The starting design is an antibody Fv modelled against large ribosomal subunit protein bL21 of Wigglesworthia glossinidia brevipalpis, where it lies across a surface made mostly of strands.

Target: MYAIFKINGVQYKAKSGSVVCLNKISGDIGSTIEIKKIMALFNDEKIIFGQPFIKNSRIIATIKKHINGKKISIVKFSRRKHFKKITGYRQKLTNIKIIDICC

Starting design: VH: QVQLVQSGAEVKKPGASVKVSCKASGYTSTKYLHHWVRQAPGQGLEWMGYILMASGYTKYNEKFKGKATMTSDTSASTAYMELSSLRSDDTAVYYCARNSHGHEAIAYWGQGTTVTVSS VL: DIVMTQSPSTLSASVGDRVTITCKASQSIEDDLAWYQQKPGKAPKLLISDADILQSGVPSRFSGSGSGTEFTLTISSLQPDDFATYFCQQYYIAPLTFGQGTKLEIK

The two are predicted to dock like this:
């Protein structure tokens, strides 16, 4: 079984036992978070979709670590100014371990 | 310092119930899963389930569904486990426990509560 | 459920010996494996997490290794305090499961 869930406006996909790399969230390493914004659940036999979120479902996860991501390039286009801008920044990330996906 | 203090030993007759308590101190108990683990005399360890105190969410090992009921009182920082319809093979030491700081492995254990079921 | 199988079930050794206990998982658990020491009448004590991370306050003679399905706990020079029962445990997915234990006895 895996899920599509939403944290701080961003969608992620994960299954039980997997580590998911998120945009940074607050919390102590080793602490548990509960994710209730679940958009879809998939198992071998069926798919459940939320409207927009599935009721009475949750993901239980543990914060593994907070890390600095790889440097990425941001490309901006401006039709009015006819230019392309590229800037680099380092993304702050949080790894979580998916303990349980339930409904 | 992290501490888990369990209620004292219990002697019960078959068919009775028992409620074991686990008082957490030295940390924010609502931020961690609390596990219950059983050890029958001379036997290995069996994971019974966990509770997230913040929401009361529970996950049970299928073996113990219908036998064990886990609850919590967040204002008292206390987890509870009730065992119903006790049988002699429910005789065991029951531990509450919490994961380590920094990972999911269980690191902090209560002292254990011995439950003895005898006629 | 992931079955955890320890070997040997009982191990006799002398102070100063190097001992190794093996734990096998019925499927890959990556490195989500813990080792515990338990003495009679006491709660288990976490020795190793994530297969090879020694816990604070645990003597350096203890070490863990392995990943996937096969794991080992090694005590490099056995001390009198080390005679106990040892358990492995996976925390990759629920239900969490323990090995059956290895009793380490004085020879």
């Amino acid at each position: 079984m895996y899920a599509i869930f939403k944290i701080n406006g961003v969608q992620y996909k994960a299954k039980s036992g997997s580590v998911v790399c998120l945009n940074k969230i607050s919390g102590d390493i080793g602490s548990t978070i509960e994710i209730k914004k679940i958009m879809a659940l998939f198992n071998d036999e069926k798919i459940i979709f939320g409207q927009p979120f599935i009721k009475n479902s949750r993901i239980i996860a543990t914060i593994k670590k907070h890390i600095n991501g790889k440097k990425i390039s941001i490309v901006k286009f401006s039709r009015r100014k006819h230019f392309k801008k590229i800037t680099g920044y380092r993304q702050k990330l949080t790894n979580i371990k998916i303990i349980d996906i339930c409904c | 310092q992290v501490q888990l203090v369990q209620s004292g030993a219990e002697v019960k007759k078959p068919g009775a119930s028992v409620k074991v308590s686990c008082k957490a101190s030295g940390y924010t108990s609502t931020k961690y899963l609390h596990h219950w683990v059983r050890q029958a005399p001379g036997q290995g360890l069996e994971w019974m389930g966990y509770i997230l105190m913040a929401s009361g969410y529970t996950k049970y090992n299928e073996k113990f569904k219908g036998k064990a009921t886990m609850t919590s009182d967040t204002s008292a920082s206390t987890a509870y486990m009730e065992l119903s319809s006790l049988r002699s093979d429910d005789t065991a030491v029951y531990y509450c426990a919490r994961n380590s700081h920094g990972h999911e492995a269980i690191a902090y254990w209560g002292q254990g509560t011995t439950v003895t079921v005898s006629s | 459920d992931i079955v955890m199988t320890q070997s040997p079930s009982t191990l006799s050794a002398s102070v100063g010996d190097r001992v190794t206990i093996t734990c096998k998982a019925s499927q890959s658990i990556e490195d989500d494996l813990a080792w515990y020491q338990q003495k009679p009448g006491k709660a288990p004590k976490l020795l190793i997490s994530d297969a090879d991370i020694l816990q604070s306050g645990v003597p350096s003679r203890f070490s863990g290794s392995g990943s996937g399905t096969e794991f080992t706990l090694t005590i490099s020079s056995l001390q009198p305090d080390d005679f106990a029962t040892y358990f492995c445990q996976q925390y990759y997915i629920a239900p969490l499961t323990f090995g059956q234990g290895t009793k380490l006895e004085i020879k």

Numbering is sequential along each chain. H: and L: mark the antibody's heavy and light chains, and target residues have no prefix. CDR-H1 follows the stretch from Asp28 to Thr32, while CDR-H2 covers Glu34, Arg58, Ile60 and Asp100. Acidic side chains from CDR-H3 and CDR-L1 pair with Lys64 and Lys97, and CDR-L3 rests on Gly17.

All structures and outcomes here are computed predictions about the interface, not measurements. Each mutant is compared with its parent, the best design so far.

Problem: What does H:L52Y/H:Y57S, a pair of swaps in CDR-H2, do?

Solution: Predicted affinity increases, and this mutant becomes the parent. H:Tyr52 keeps leucine's packing against Thr32 and Glu34, reaches Ile60 and hydrogen-bonds to the Thr32 backbone. H:Ser57 gives up tyrosine's contacts with Ile60, Asp100 and Cys102 but hydrogen-bonds to Glu34 and Arg58. Well-placed hydroxyls plausibly suit this polar patch, though neither swap is tested alone.

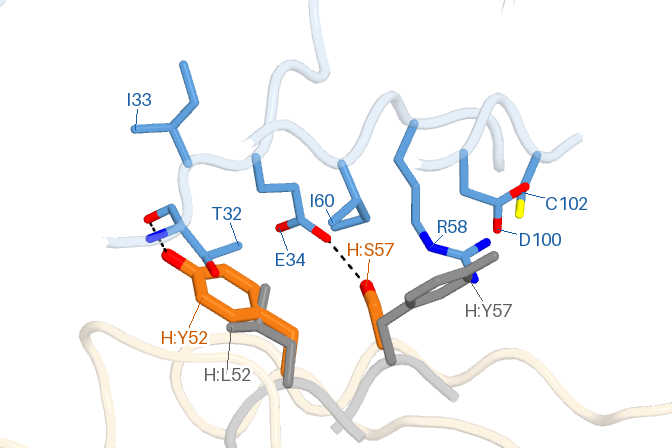
H:L52Y/H:Y57S near Thr32, Glu34, Arg58 and Ile60, with old side chains gray, new ones orange and target residues blue. Dashes in these pictures mark polar contacts in a single prediction; the text counts only contacts that most of the models share.

Problem: How does H:E104D/L:E30K fare, shortening an acid in CDR-H3 and reversing a charge in CDR-L1?

Solution: The modelled interface improves, and both swaps are kept. H:Glu104 forms a salt bridge with Lys64 only, whereas H:Asp104 pairs with both Lys64 and Lys97 and hydrogen-bonds to Thr62. L:Lys30 grazes Gly17, where glutamate has no stable contact. The shorter acid seems to fit better between the target's lysines.

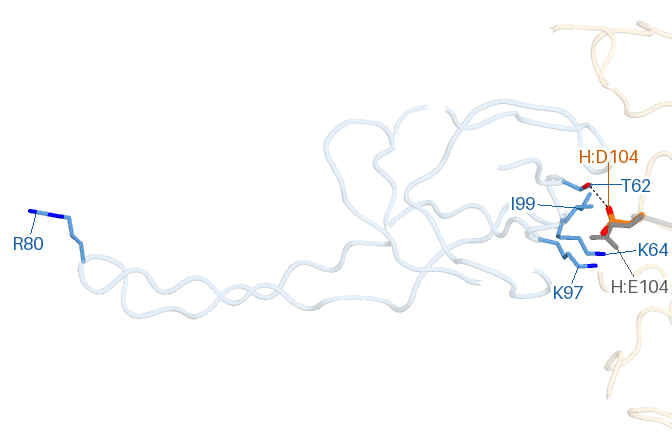
H:E104D beside Thr62, Lys64 and Lys97.

Problem: What happens when H:K31L/H:Y52M/L:Y92W/L:A94W puts hydrophobic side chains into CDR-H1, CDR-H2 and CDR-L3?

Solution: By the model, this mutant is far less likely to bind. The parent has H:Lys31 paired with Asp28, H:Tyr52 bonded to Thr32, L:Tyr92 against Gly17 and L:Ala94 near Ile99. The mutant cannot be placed reliably, so no contacts reveal which swap is responsible.

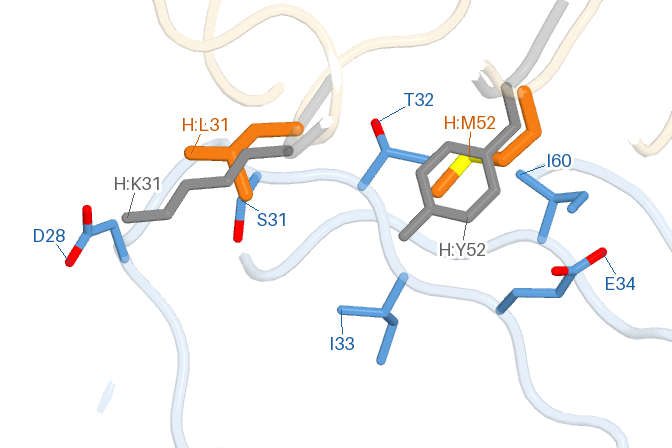
H:K31L/H:Y52M with Asp28, Thr32 and Glu34.

Problem: What about H:Y52M/H:S100Y, which takes a tyrosine from CDR-H2 and adds one to CDR-H3?

Solution: Predicted affinity is much lower. H:Met52 still lies against Thr32 but loses the backbone hydrogen bond and the packing with Glu34. H:Tyr100, like serine, only brushes Gly30. The missing ring and hydroxyl at H:52 are a likely cause, although the bulk at H:100 may contribute.

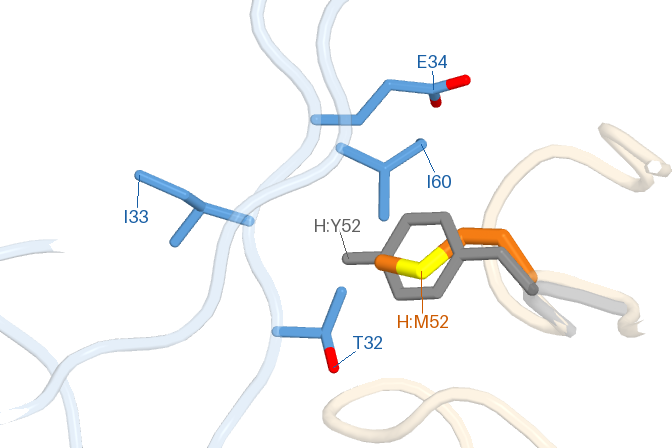
H:Y52M beside Thr32, Glu34 and Ile60.

Problem: H:H101G/H:H103G/L:K30R/L:I93L trims the CDR-H3 histidines and makes conservative light-chain swaps. What follows?

Solution: The mutant is predicted to bind more tightly and takes over as parent. L:Arg30 hydrogen-bonds to the Gly17 backbone, which lysine only grazes, despite sitting near the like charge of Lys97. Both glycines stay in marginal contact, and L:Leu93 meets Ser16 as isoleucine does. Arginine's bond is the clearest local gain, but the swaps share the credit.

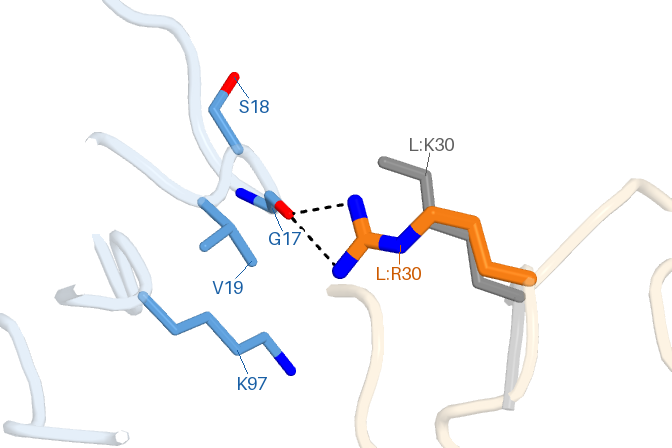
L:K30R near Gly17 and Lys97.

Problem: What is the effect of H:K31N/H:N99P, in CDR-H1 and CDR-H3?

Solution: Predicted affinity is essentially unchanged, so the parent stays. H:Asn31 loses the Asp28 salt bridge but keeps the backbone-to-backbone bond with Thr32. H:Pro99 cannot donate asparagine's hydrogen bond to Gly30. These side-chain interactions appear dispensable, unless something offsets their loss.

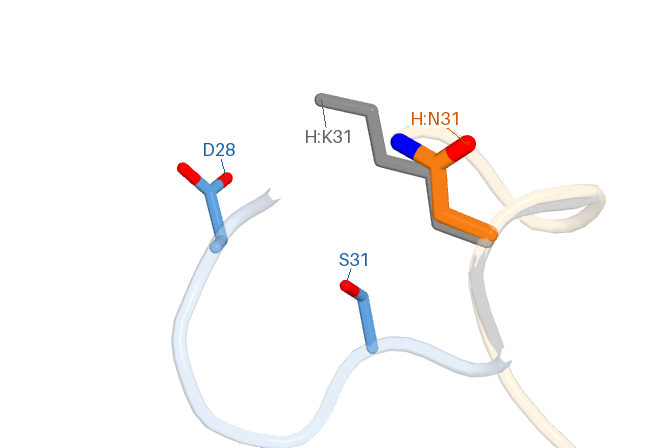
H:K31N beside the target's Asp28 and Ser31.

Problem: How does H:G103W/L:R30S/L:D32E/L:Y91L, spanning CDR-H3, CDR-L1 and CDR-L3, compare?

Solution: The modelled interface deteriorates severely, with no dependable placement. In the parent, H:Gly103 sits close to Thr62 and Lys64, L:Arg30 bonds to Gly17, and L:Asp32 and the L:Tyr91 backbone engage Lys97. Crowding by tryptophan or disruption of these polar contacts could be to blame.

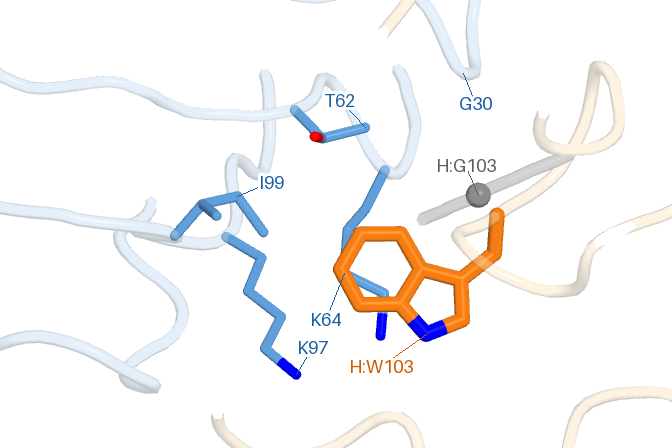
H:G103W with Gly30, Thr62 and Lys64.

Problem: What does H:Y32H/H:T58Q/H:K59Y/H:G102W do by altering every heavy-chain CDR?

Solution: Binding becomes far less likely, by the model. The swaps affect H:Tyr32 against Gly30 and Ser31, H:Thr58 at Arg58, the H:Lys59 salt bridge to Asp100, and H:Gly102 near Ile29. The mutant's position is too uncertain to assign a cause.

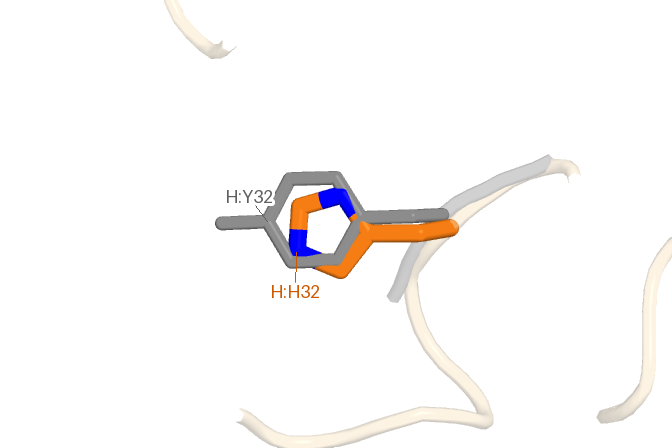
H:Y32H, with the parent laid onto the new pose and no target residue near enough to draw.

Problem: What does the lone CDR-L1 swap L:R30Y do?

Solution: Predicted affinity decreases sharply. Tyrosine loses arginine's bond to the Gly17 backbone and finds no lasting contact of its own. Farther away, backbone bonds from H:Leu33 to Thr32 and H:Thr58 to Arg58 disappear while other contacts form, suggesting a shifted fit. Arginine's bond seems worth more than relief from any repulsion by Lys97.

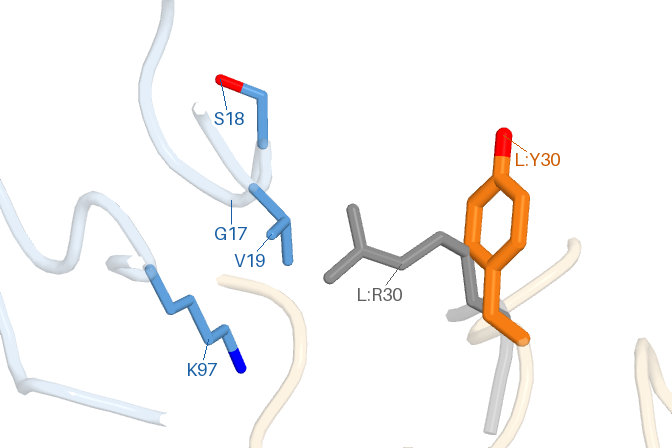
L:R30Y near Gly17 and Lys97.

Problem: What happens when H:S57K/H:K59Y moves a positive charge along CDR-H2?

Solution: The modelled interface is about as good as before, and the parent is retained. H:Lys57 trades serine's bonds with Glu34 and Arg58 for contact with Cys102. H:Tyr59 still lies against Asp100, without the salt bridge. New contacts, including a bond from the H:Gly102 backbone to Lys64, may compensate.

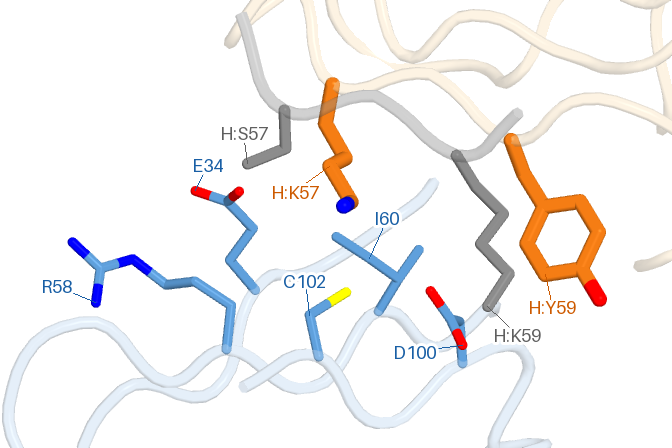
H:S57K/H:K59Y with Glu34, Arg58, Asp100 and Cys102.

Problem: How does H:G101S/L:Y91E, in CDR-H3 and CDR-L3, turn out?

Solution: Predicted affinity holds roughly level, and neither swap is kept. H:Ser101 skims Ile29 and Gly30 as glycine does. L:Glu91 preserves the bond to Lys97, which comes from its backbone, and that probably explains why such a different side chain is tolerated.

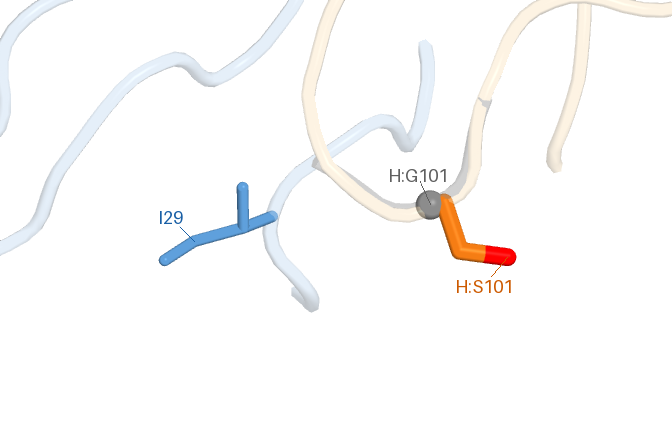
H:G101S beside Ile29.

Problem: What about H:G101T/L:R30K, which adds a branched side chain to CDR-H3 and returns lysine to CDR-L1?

Solution: This mutant is predicted to bind more weakly. H:Thr101 remains peripheral, while L:Lys30 loses the Gly17 bond and lies near the like-charged Lys15. The H:Lys59 salt bridge also disappears. Positive charge alone seems insufficient at L:30, though threonine may share the blame.

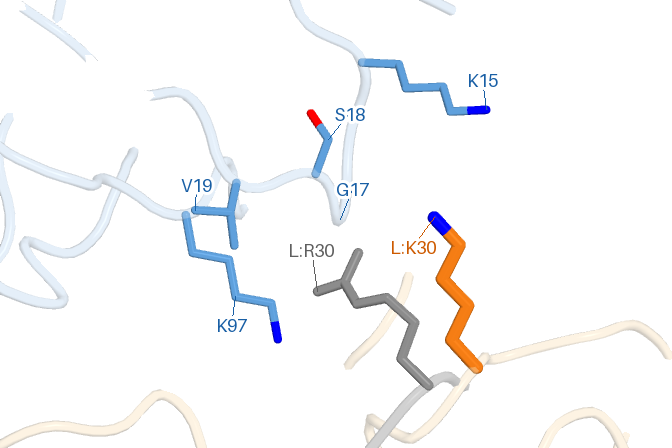
L:R30K near Lys15, Gly17 and Lys97.

Problem: What comes of H:K31A/L:R30T, removing a positive charge from both CDR-H1 and CDR-L1?

Solution: Predicted affinity is far lower. H:Ala31 keeps the backbone bond to Thr32 but cannot pair with Asp28, and L:Thr30 loses hold of Gly17. Since the H:Asn31 mutant tolerates losing that same salt bridge, the missing arginine is the likelier cause.

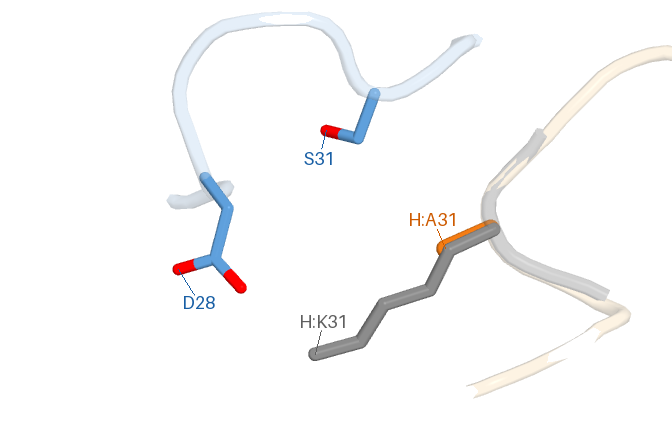
H:K31A beside the target's Asp28 and Ser31.

Problem: Where does H:Y32Q/H:N99S lead, with smaller polar side chains in CDR-H1 and CDR-H3?

Solution: The mutant is less likely to bind, by the model. H:Gln32 exchanges tyrosine's packing against Gly30 and Ser31 for a hydrogen bond to the Gly30 backbone. H:Ser99 loses asparagine's bond to that backbone, and the H:Lys31 salt bridge and the H:Leu33 contacts with Thr32 also go. Because the H:Pro99 mutant manages without asparagine's bond, the lost aromatic ring may matter more.

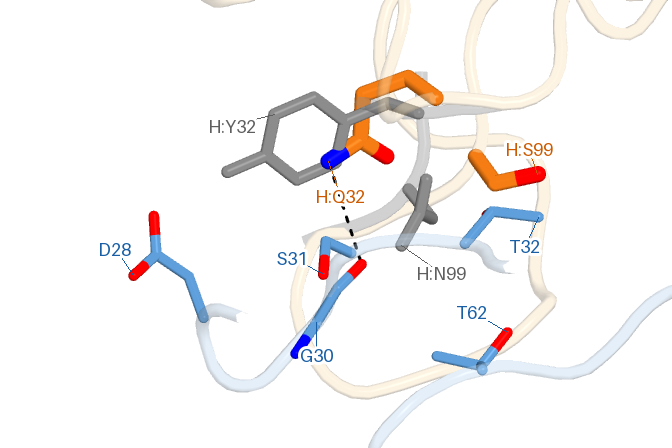
H:Y32Q/H:N99S with the target's Asp28, Gly30, Ser31 and Thr32.

Problem: How does H:K31D/L:Y92D, with aspartates in CDR-H1 and CDR-L3, perform?

Solution: The modelled interface deteriorates greatly. H:Asp31 retains its backbone bond but replaces the partner of Asp28 with a charge that may repel it. L:Asp92 only brushes Gly17 and Lys97, whereas tyrosine rests against Gly17. H:Tyr52 also loses its bond to Thr32. Either swap could drive the decline.

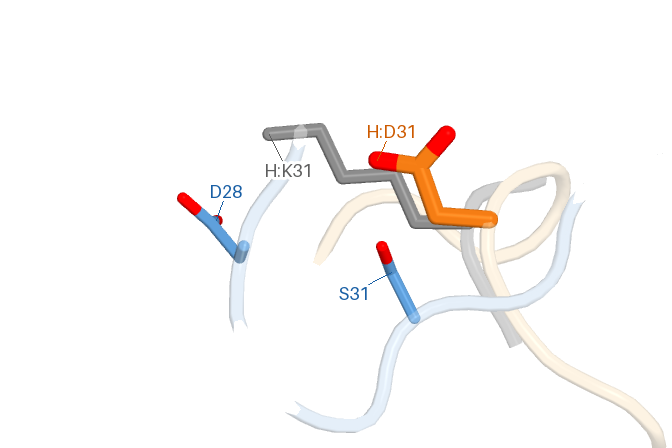
H:K31D beside the target's Asp28 and Ser31.

Problem: What does L:A94L do alone in CDR-L3?

Solution: Predicted affinity is higher, and the swap is carried forward. Alanine makes no consistent contact, but leucine reaches Ile99 and Asp100, and H:Tyr50 also settles against Asp100. The gain belongs to this swap, probably because the longer nonpolar side chain fills space beside Ile99.

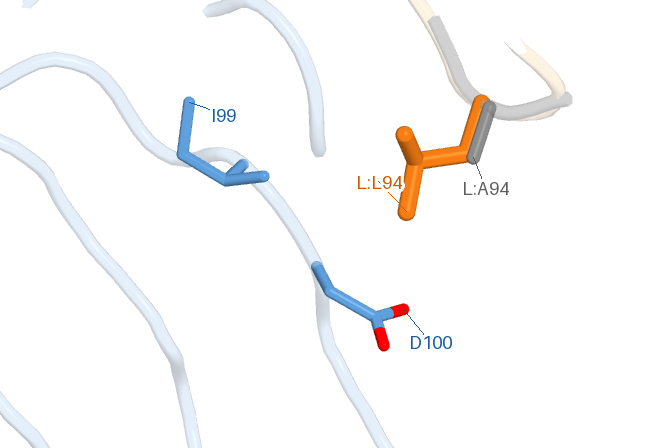
L:A94L beside Ile99 and Asp100.

Problem: What is the result of H:Y32T/H:Y52R/H:S55H/H:K59R, across CDR-H1 and CDR-H2?

Solution: Predicted affinity decreases, so the parent stands. H:Arg52 keeps the Thr32 backbone bond and adds a salt bridge to Glu34, while H:Arg59 still pairs with Asp100. However, H:Thr32 loses the packing against Gly30 and Ser31, and H:His55 loses serine's bond to Glu34. Those losses may outweigh the new charge pair.

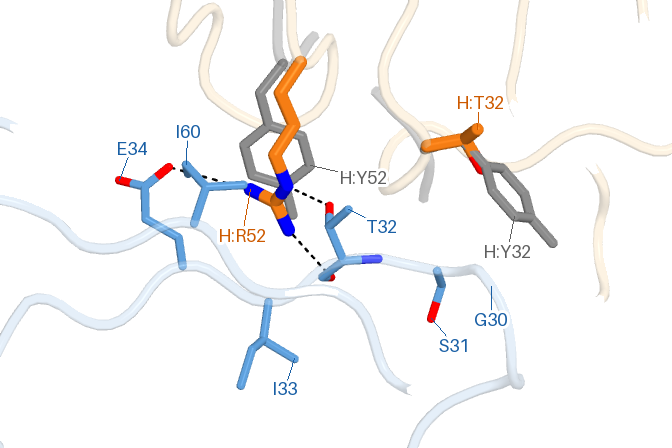
H:Y32T/H:Y52R with the target's Gly30, Ser31, Thr32 and Glu34.

The best design overall carries H:L52Y/H:Y57S/H:H101G/H:H103G/H:E104D and L:E30R/L:I93L/L:A94L. It is predicted to bind far more tightly than the start, with a confidently modelled interface.

Final design: VH: QVQLVQSGAEVKKPGASVKVSCKASGYTSTKYLHHWVRQAPGQGLEWMGYIYMASGSTKYNEKFKGKATMTSDTSASTAYMELSSLRSDDTAVYYCARNSGGGDAIAYWGQGTTVTVSS VL: DIVMTQSPSTLSASVGDRVTITCKASQSIRDDLAWYQQKPGKAPKLLISDADILQSGVPSRFSGSGSGTEFTLTISSLQPDDFATYFCQQYYLLPLTFGQGTKLEIK

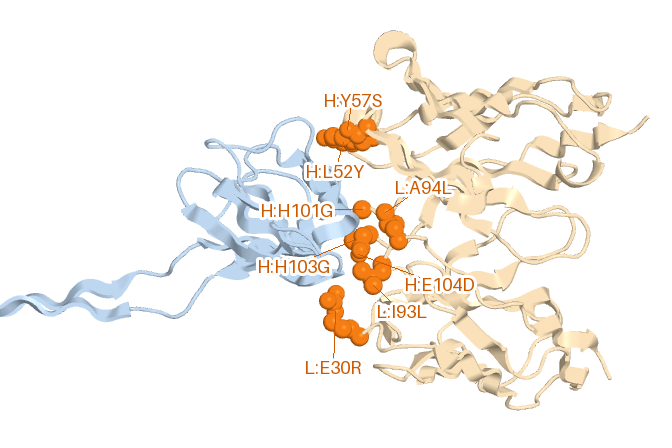
The whole final complex, with the target pale blue, the binder pale orange and side chains that differ from the start as orange spheres.

Against this target, the predictions favor side chains that hydrogen-bond to its exposed backbone: arginine at L:30 for Gly17 and tyrosine at H:52 for Thr32. They favor aspartates facing Lys64 and Lys97, with H:Asp104 bridging both, supported by L:Asp50 and L:Asp32. Serines at H:55 and H:57 suit the polar patch around Glu34. For packing, the preferred residues are tyrosines at H:32 and L:92, over Gly30 and Gly17, and leucine at L:94, beside Ile99.

The predictions argue against replacing L:Arg30 or those tyrosines. More tentatively, since these swaps come in groups, they discourage bulky side chains from H:100 to H:103 and an acid opposite Asp28. The salt bridges from H:Lys31 and H:Lys59 seem more negotiable, as does the side chain at L:91, a residue that engages the target through its backbone.